# Side-chain requirements of a nanobody designed against ribonuclease G

## The starting design and its position on the target

The target was ribonuclease G from Pasteurellaceae, possibly a single domain of it.

Target: MLCDECPTCHGRGRVKTVETVCYEIMREIIRVYHLFSSEQFVVYASPAVSEYLINEESHGLLPEVEMFIGKRVKVKTEQFYNQEQFDVVVM

Starting nanobody: QVQLQESGGGLVQTGGSLRLSCKASGRTSSIGSSAWSRQAPGKQREFVASIGFLDDKTYYSGSVKGRFTVSRDNAKETVYLQMNDLKPEDSAVYYCAADDSARGSRDLDWYEYWGRGTQVTVSS

The two are predicted to dock like this:
């Protein structure tokens, strides 16, 4: 896991990389899958994380998770989320 | 909450071209993906093309790949379908669809919002 320096955090620490946040999202989807019966999963994430998630040709992570859970996952961009914020919602 | 209106359909001869437009109105800022489908009389509705708004990734059905191009103009809140080298089998009512998800799908059940359709008729 790698963290980027946060230029606006004044040395408070490091922000997680987009890739690290995406792995966290995948882990959360699997966790929620085991806890709830659901027909639809929705991920809310920052623009940078959303873009990384949907780039199937470069990463393949989301398709692999979808194959495992047997359900499709929507990705909704939250303009004002910081890079580390995300939510996984079942419907 | 979101309304979609297709336009640009009509009668065209085999080998001709048409450009369809899908204008969105209402709460359009949340729309993240769009698709085109079509339905000929007596047939099931079928996927034609989709576009994701975050990365502009496009997908096409095999029957239209290489002949049709989906695109968008965010400033005009409009998605287009450029149809070239039209064939009689392309005759159908064409429907625009949209969803809040940043990724599109070939599965038409994915899309929450639908237009009323525009007729395309390709003559021999």
């Amino acid at each position: 896991m790698l963290c980027d320096e946060c230029p606006t955090c004044h040395g408070r620490g490091r922000v997680k990389t987009v890739e690290t946040v995406c792995y966290e999202i995948m882990r959360e989807i699997i966790r929620v899958y085991h806890l709830f019966s659901s027909e639809q999963f929705v991920v809310y994430a920052s623009p940078a994380v959303s873009e990384y998630l949907i780039n199937e040709e470069s990463h393949g992570l989301l398709p692999e998770v979808e194959m495992f859970i047997g359900k499709r996952v929507k990705v909704k961009t939250e303009q004002f989320y910081n890079q580390e914020q995300f939510d996984v919602v079942v419907m | 909450q979101v309304q979609l209106q297709e336009s640009g359909g009509g009668l065209v001869q085999t080998g001709g071209s048409l450009r369809l437009s899908c204008k969105a109105s209402g709460r359009t800022s949340s729309i993240g993906s769009s698709a085109w489908s079509r339905q000929a009389p007596g047939k099931q509705r079928e996927f034609v093309a989709s576009i994701g708004f975050l990365d502009d990734k496009t997908y096409y059905s095999g029957s239209v790949k290489g002949r049709f191009t989906v695109s968008r103009d965010n400033a005009k809140e409009t998605v287009y379908l450029q149809m070239n080298d039209l064939k009689p089998e392309d005759s159908a009512v064409y429907y625009c669809a949209a969803d809040d998800s940043a990724r599109g799908s070939r599965d038409l059940d994915w899309y929450e919002y639908w237009g009323r359709g525009t007729q395309v008729t390709v003559s021999s």

Residues are numbered sequentially along each chain, without an antibody numbering scheme. All structures and outcomes described here were computed, and none was measured.

The nanobody's CDR3 lay along a target strand. Binder A102 paired with V75 through the backbone, while S101 and R103 hydrogen-bonded to the backbones of V75 and V73. Binder D99 and R103 formed salt bridges with K74 and E66, respectively; D100 rested against K76, and W110 against R72 and K74. In CDR2, L54 and D55 met a target helix around I54.

Each design was built from, and compared with, the best so far, termed the template.

## D to W at position 55 and S to N at position 101

This design was predicted to impair binding severely. Binder D55 had rested on target I54, and S101 had bonded to the V75 backbone. Both replacements were larger and may have crowded the interface, but no reliable complex emerged to show this.

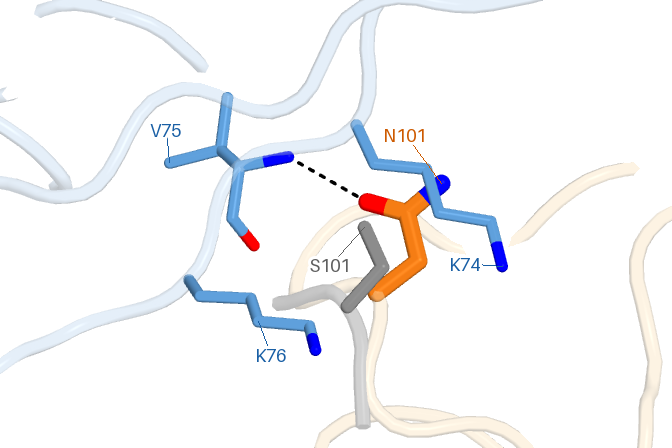
S to N at position 101 near target K74, V75 and K76, with the old side chain gray, the new one orange and target residues blue. Only one of the repeated predictions is pictured each time, with dashes for its possible hydrogen bonds; the text goes by what most predictions agree on, which may be fewer bonds.

## L to I at position 54 and D to N at position 55

The calculation favored this pair, which became the template. Binder I54 kept contact with target E51 and I54 but lost S50, while binder N55 only grazed target I54 and N55. Removing a negative charge near target E51 may have helped, although the mutations were not separated.

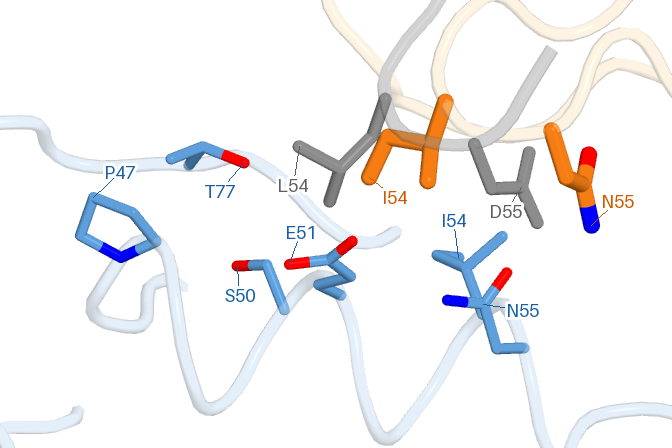
L to I at position 54 and D to N at position 55, near target S50, E51, I54 and N55.

## G to F at position 104 and W to M at position 110

These CDR3 mutations were strongly disfavored, and no dependable pose was found. Binder G104 had just brushed target R72, whereas W110 had covered R72, V73 and K74. Losing either glycine's backbone freedom or the broad indole surface could have been responsible.

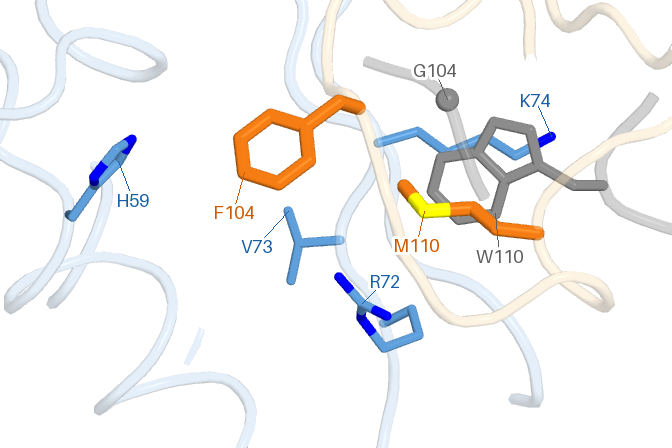
G to F at position 104 and W to M at position 110, near target R72, V73 and K74.

## S to D at position 101 and R to Y at position 103

Binding was predicted to be greatly impaired, and the pose became uncertain. Binder R103 had lain against target I54 and L62 while pairing with E66, a salt bridge tyrosine cannot form. Position 101 simultaneously gained a charge beside target K74, so the cause remained ambiguous.

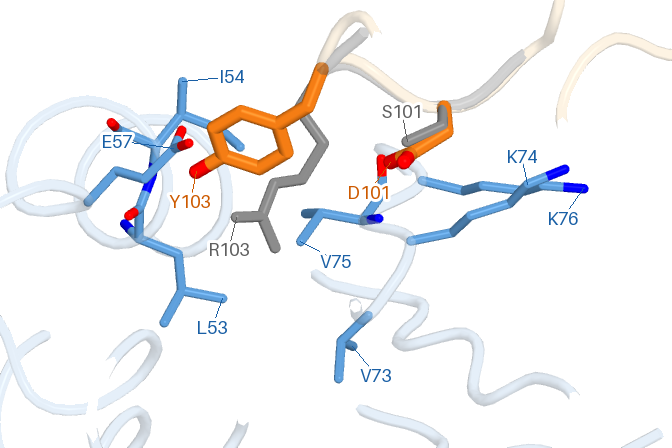
S to D at position 101 and R to Y at position 103, overlaid on the earlier pose near target I54, K74 and V75.

## N to R at position 55 and A to S at position 102

The calculation disfavored this design. Binder R55 replaced a glancing contact with a salt bridge to target E51 and a hydrogen bond to target N55. Binder S102 kept alanine's contacts and added a hydrogen bond to T77. These gains did not explain the outcome, though stripping water from polar groups may have offset them.

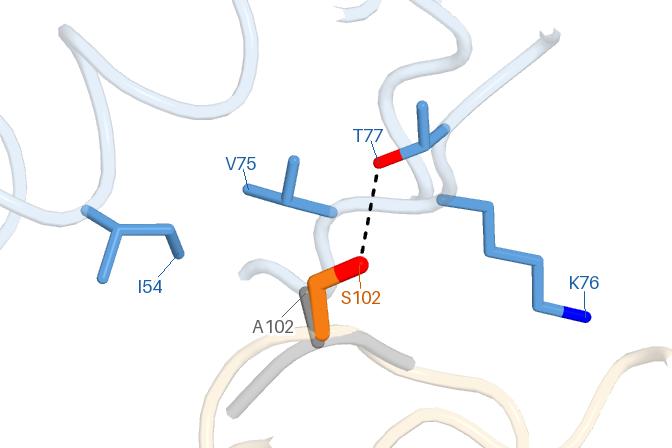
A to S at position 102, near target I54, V75 and T77.

## D to N at position 99 and W to Y at position 110

This combination was predicted to impair binding sharply and gave no credible complex. Asparagine removed the charge that had paired binder D99 with target K74, and tyrosine offered a smaller ring to target R72 through K74. Either loss may have mattered.

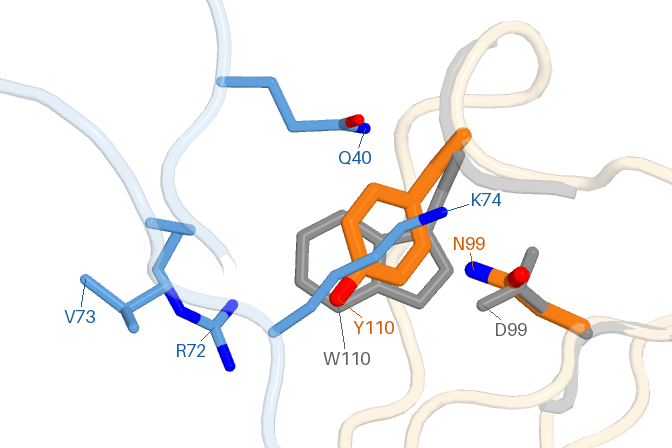
D to N at position 99 and W to Y at position 110, overlaid on the earlier pose near target R72 and K74.

## S to A at position 33 and S to D at position 101

The pair was heavily disfavored, leaving the nanobody without a reliable placement. Binder S33, in CDR1, had made no lasting target contact, whereas S101 had touched K74 and bonded to V75. An acid beside a lysine seems complementary, so the contacts offered little explanation.

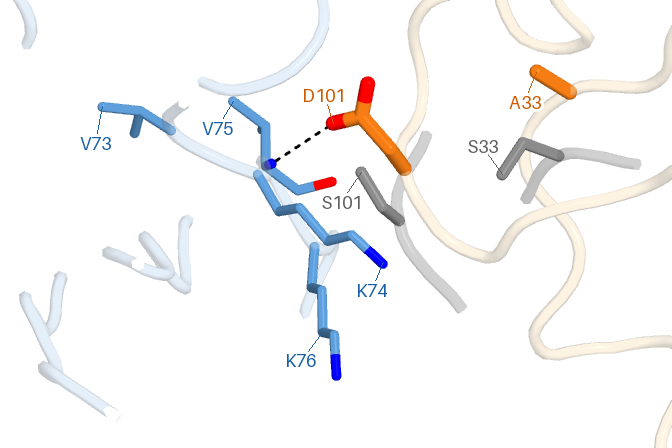
S to D at position 101, near target K74 and V75, in the design also carrying S to A at position 33.

## N to D at position 55 and S to D at position 101

A large impairment of binding was predicted, with no trustworthy pose. The mutations restored the original acid to CDR2, near target E51, and placed another beside target K74. Aspartate at binder position 101 had now been disfavored with several different partners.

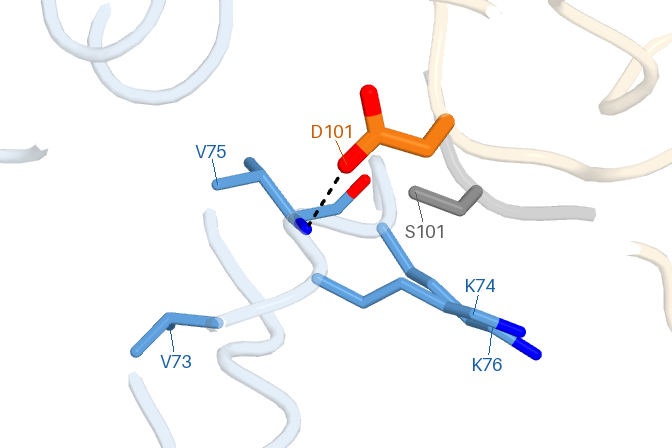
S to D at position 101, near target V73 through K76.

## R to Y at position 103 and D to N at position 107

The calculation strongly disfavored this design and could not place it reliably. Binder D107 had no persistent target contact, so suspicion fell on the loss of R103 and its salt bridge to target E66, although an effect on loop shape remained possible.

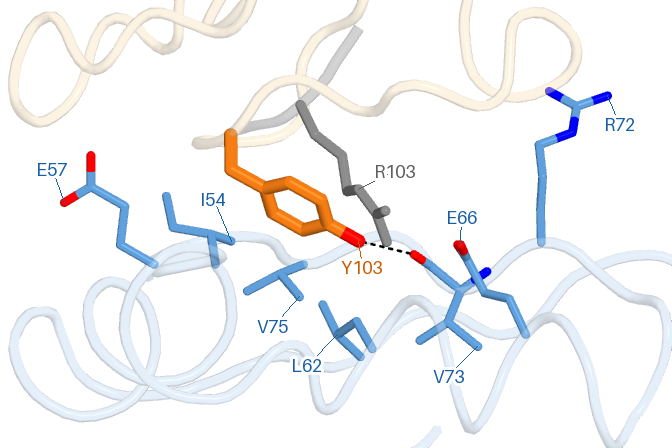
R to Y at position 103, near target I54, L62 and E66.

## G to H at position 52 and S to D at position 101

Together these mutations were predicted to improve binding, and they formed the new template. In CDR2, H52 reached target I54, which glycine had not, while binder I54 shifted from that residue to P47. Binder D101 kept serine's contacts and added a salt bridge to R72. Further salt bridges joined binder D99 to R72 and D100 to K76, although W110 lost its backbone bond to K74.

Given the earlier results with D101, its value appeared to depend on context. Histidine may have supported a pose in which the acidic loop could meet the basic strand.

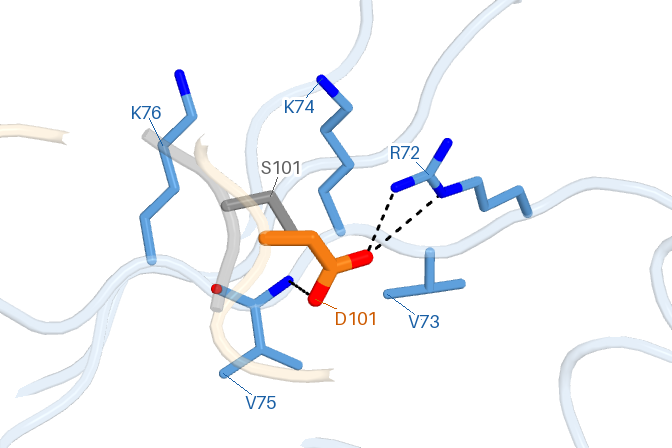
S to D at position 101, near target R72, K74, V75 and K76.

## D to S at position 101 and D to S at position 109

This design was disfavored by a wide margin. Binder S101 retained the bond to target V75 but lost the salt bridge to R72, and the bridges from D99 to R72 and D100 to K76 also disappeared. Position 109 had no steady target contact either way, suggesting, without proving, that D101 organized the network.

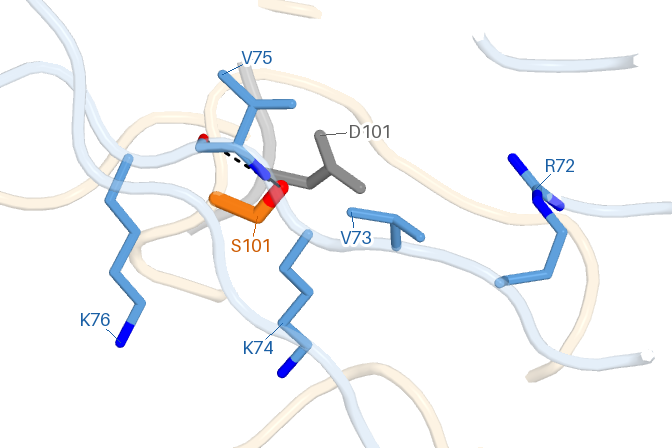
D to S at position 101, near target R72, K74 and V75.

## D to E at position 99 and D to T at position 100

Predicted binding was badly impaired, and no convincing pose remained. Binder D99 had bridged target R72 and K74, and D100 had paired with K76. Glutamate kept the charge but lengthened its reach, while threonine removed it; either could have disturbed the pairing.

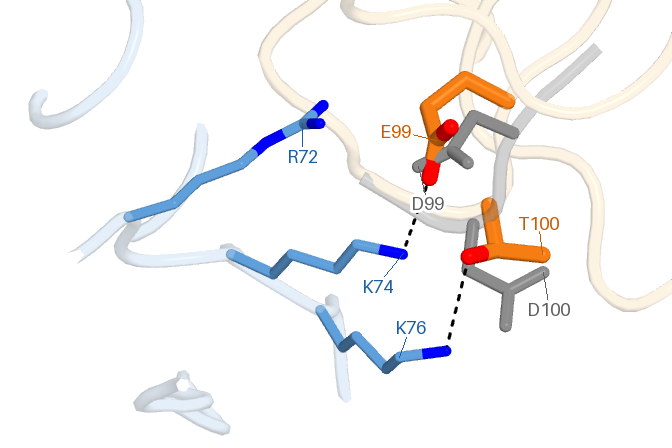
D to E at position 99 and D to T at position 100, near target R72, K74 and K76.

## I to L at position 54 and L to P at position 108

These mutations were favored and carried forward as the template. Binder L54 retained contact with target P47, S50 and E51 and also reached target I54. Position 108 stayed off the interface, though proline may have stiffened CDR3. Either could account for the gain.

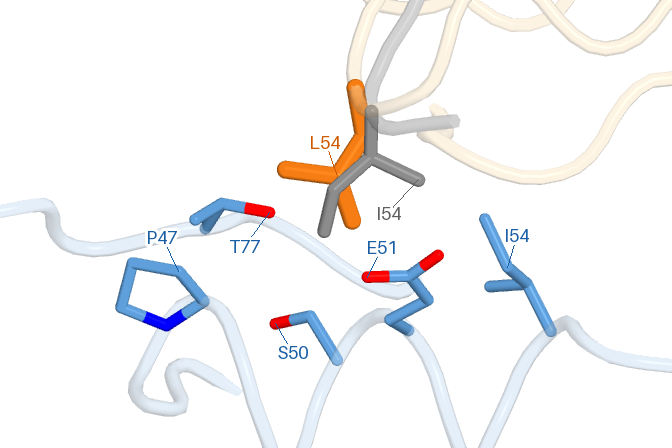
I to L at position 54, near target P47, S50, E51 and I54.

## L to Y at position 54 and D to N at position 101

The design was predicted to impair binding greatly and lacked a reliable pose. Tyrosine may have been too bulky for the helical surface that binder L54 had covered, and asparagine could not reproduce the salt bridge from D101 to target R72.

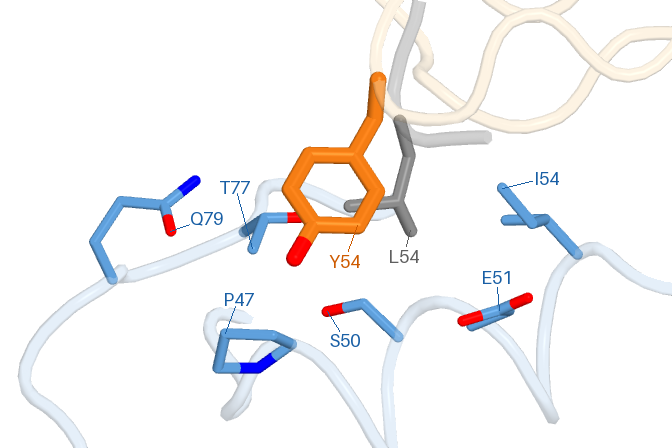
L to Y at position 54, near target P47, S50, E51 and I54.

## D to I at position 99 and R to S at position 103

The calculation strongly disfavored this pair, and the complex was poorly defined. Isoleucine left target R72 and K74 without a shared acidic partner. Serine lacked both the charge to pair with target E66 and the length to cover I54 and L62.

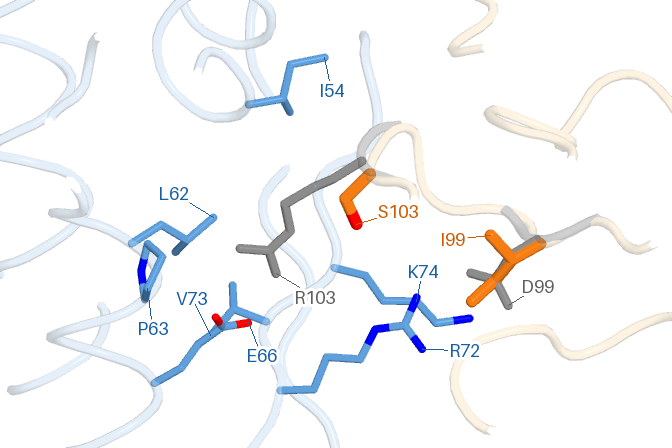
D to I at position 99 and R to S at position 103, overlaid on the earlier pose near target E66, R72 and K74.

## S to A at position 33 and H to R at position 52

These mutations were predicted to impair binding. Like histidine, binder R52 rested on target I54, but it also bonded to that residue's backbone and paired with E56, which binder K57 and Y59 now engaged too. Binder L54 lost contact with target I54, and position 33 stayed off the interface. The added polar contacts perhaps compensated poorly for lost packing.

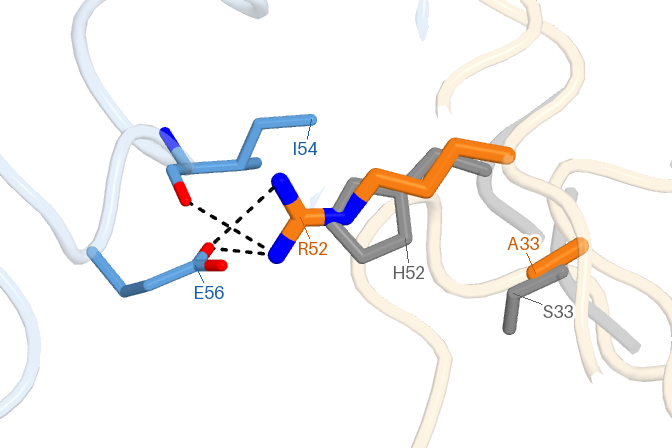
H to R at position 52, near target I54 and E56, in the design also carrying S to A at position 33.

## H to R at position 52 and N to D at position 55

This combination was strongly disfavored. Binder R52 again engaged target I54, while L54 lost contact with P47. Binder N55 had hydrogen-bonded to target E51 in the template; aspartate instead brought like charges together, plausibly adding to the penalty.

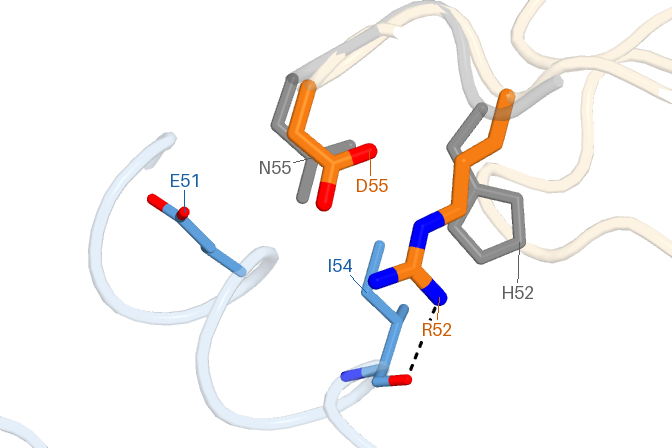
H to R at position 52 and N to D at position 55, near target E51 and I54.

## The best design and what the target favors

The best design carried G to H at position 52, D to N at position 55, S to D at position 101 and L to P at position 108. It was favored far above the start and had a confidently predicted interface.

Final nanobody: QVQLQESGGGLVQTGGSLRLSCKASGRTSSIGSSAWSRQAPGKQREFVASIHFLNDKTYYSGSVKGRFTVSRDNAKETVYLQMNDLKPEDSAVYYCAADDDARGSRDPDWYEYWGRGTQVTVSS

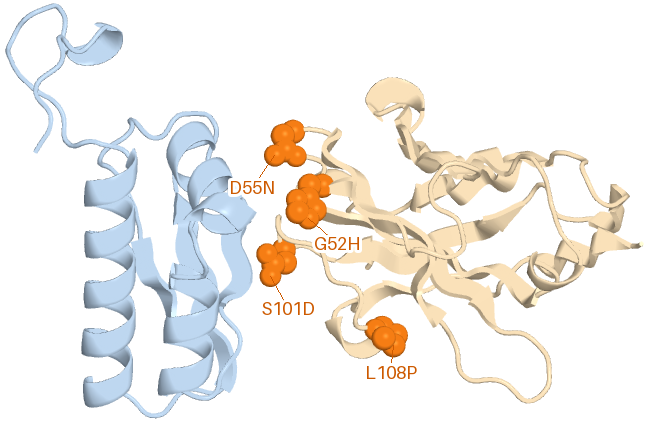
The final complex, with the target pale blue, the binder pale orange and side chains differing from the start as orange spheres.

Because mutations came in pairs, individual preferences remain inferences. Against target R72, K74 and K76, the predictions favored aspartates at binder positions 99, 100 and 101, the last only with H52 present. They also favored a small A102 pairing with the V75 backbone, R103 reaching across target I54 and L62 to E66, and the broad ring of W110 against R72.

At the target helix, the predictions favored histidine at binder position 52, an aliphatic side chain at 54 and neutral asparagine at 55, facing E51. They argued against neutralizing the CDR3 acids, replacing R103 or W110, and introducing tyrosine at 54 or an acid at 55. Designs with arginine at 52 or 55 were also disfavored despite their extra polar contacts.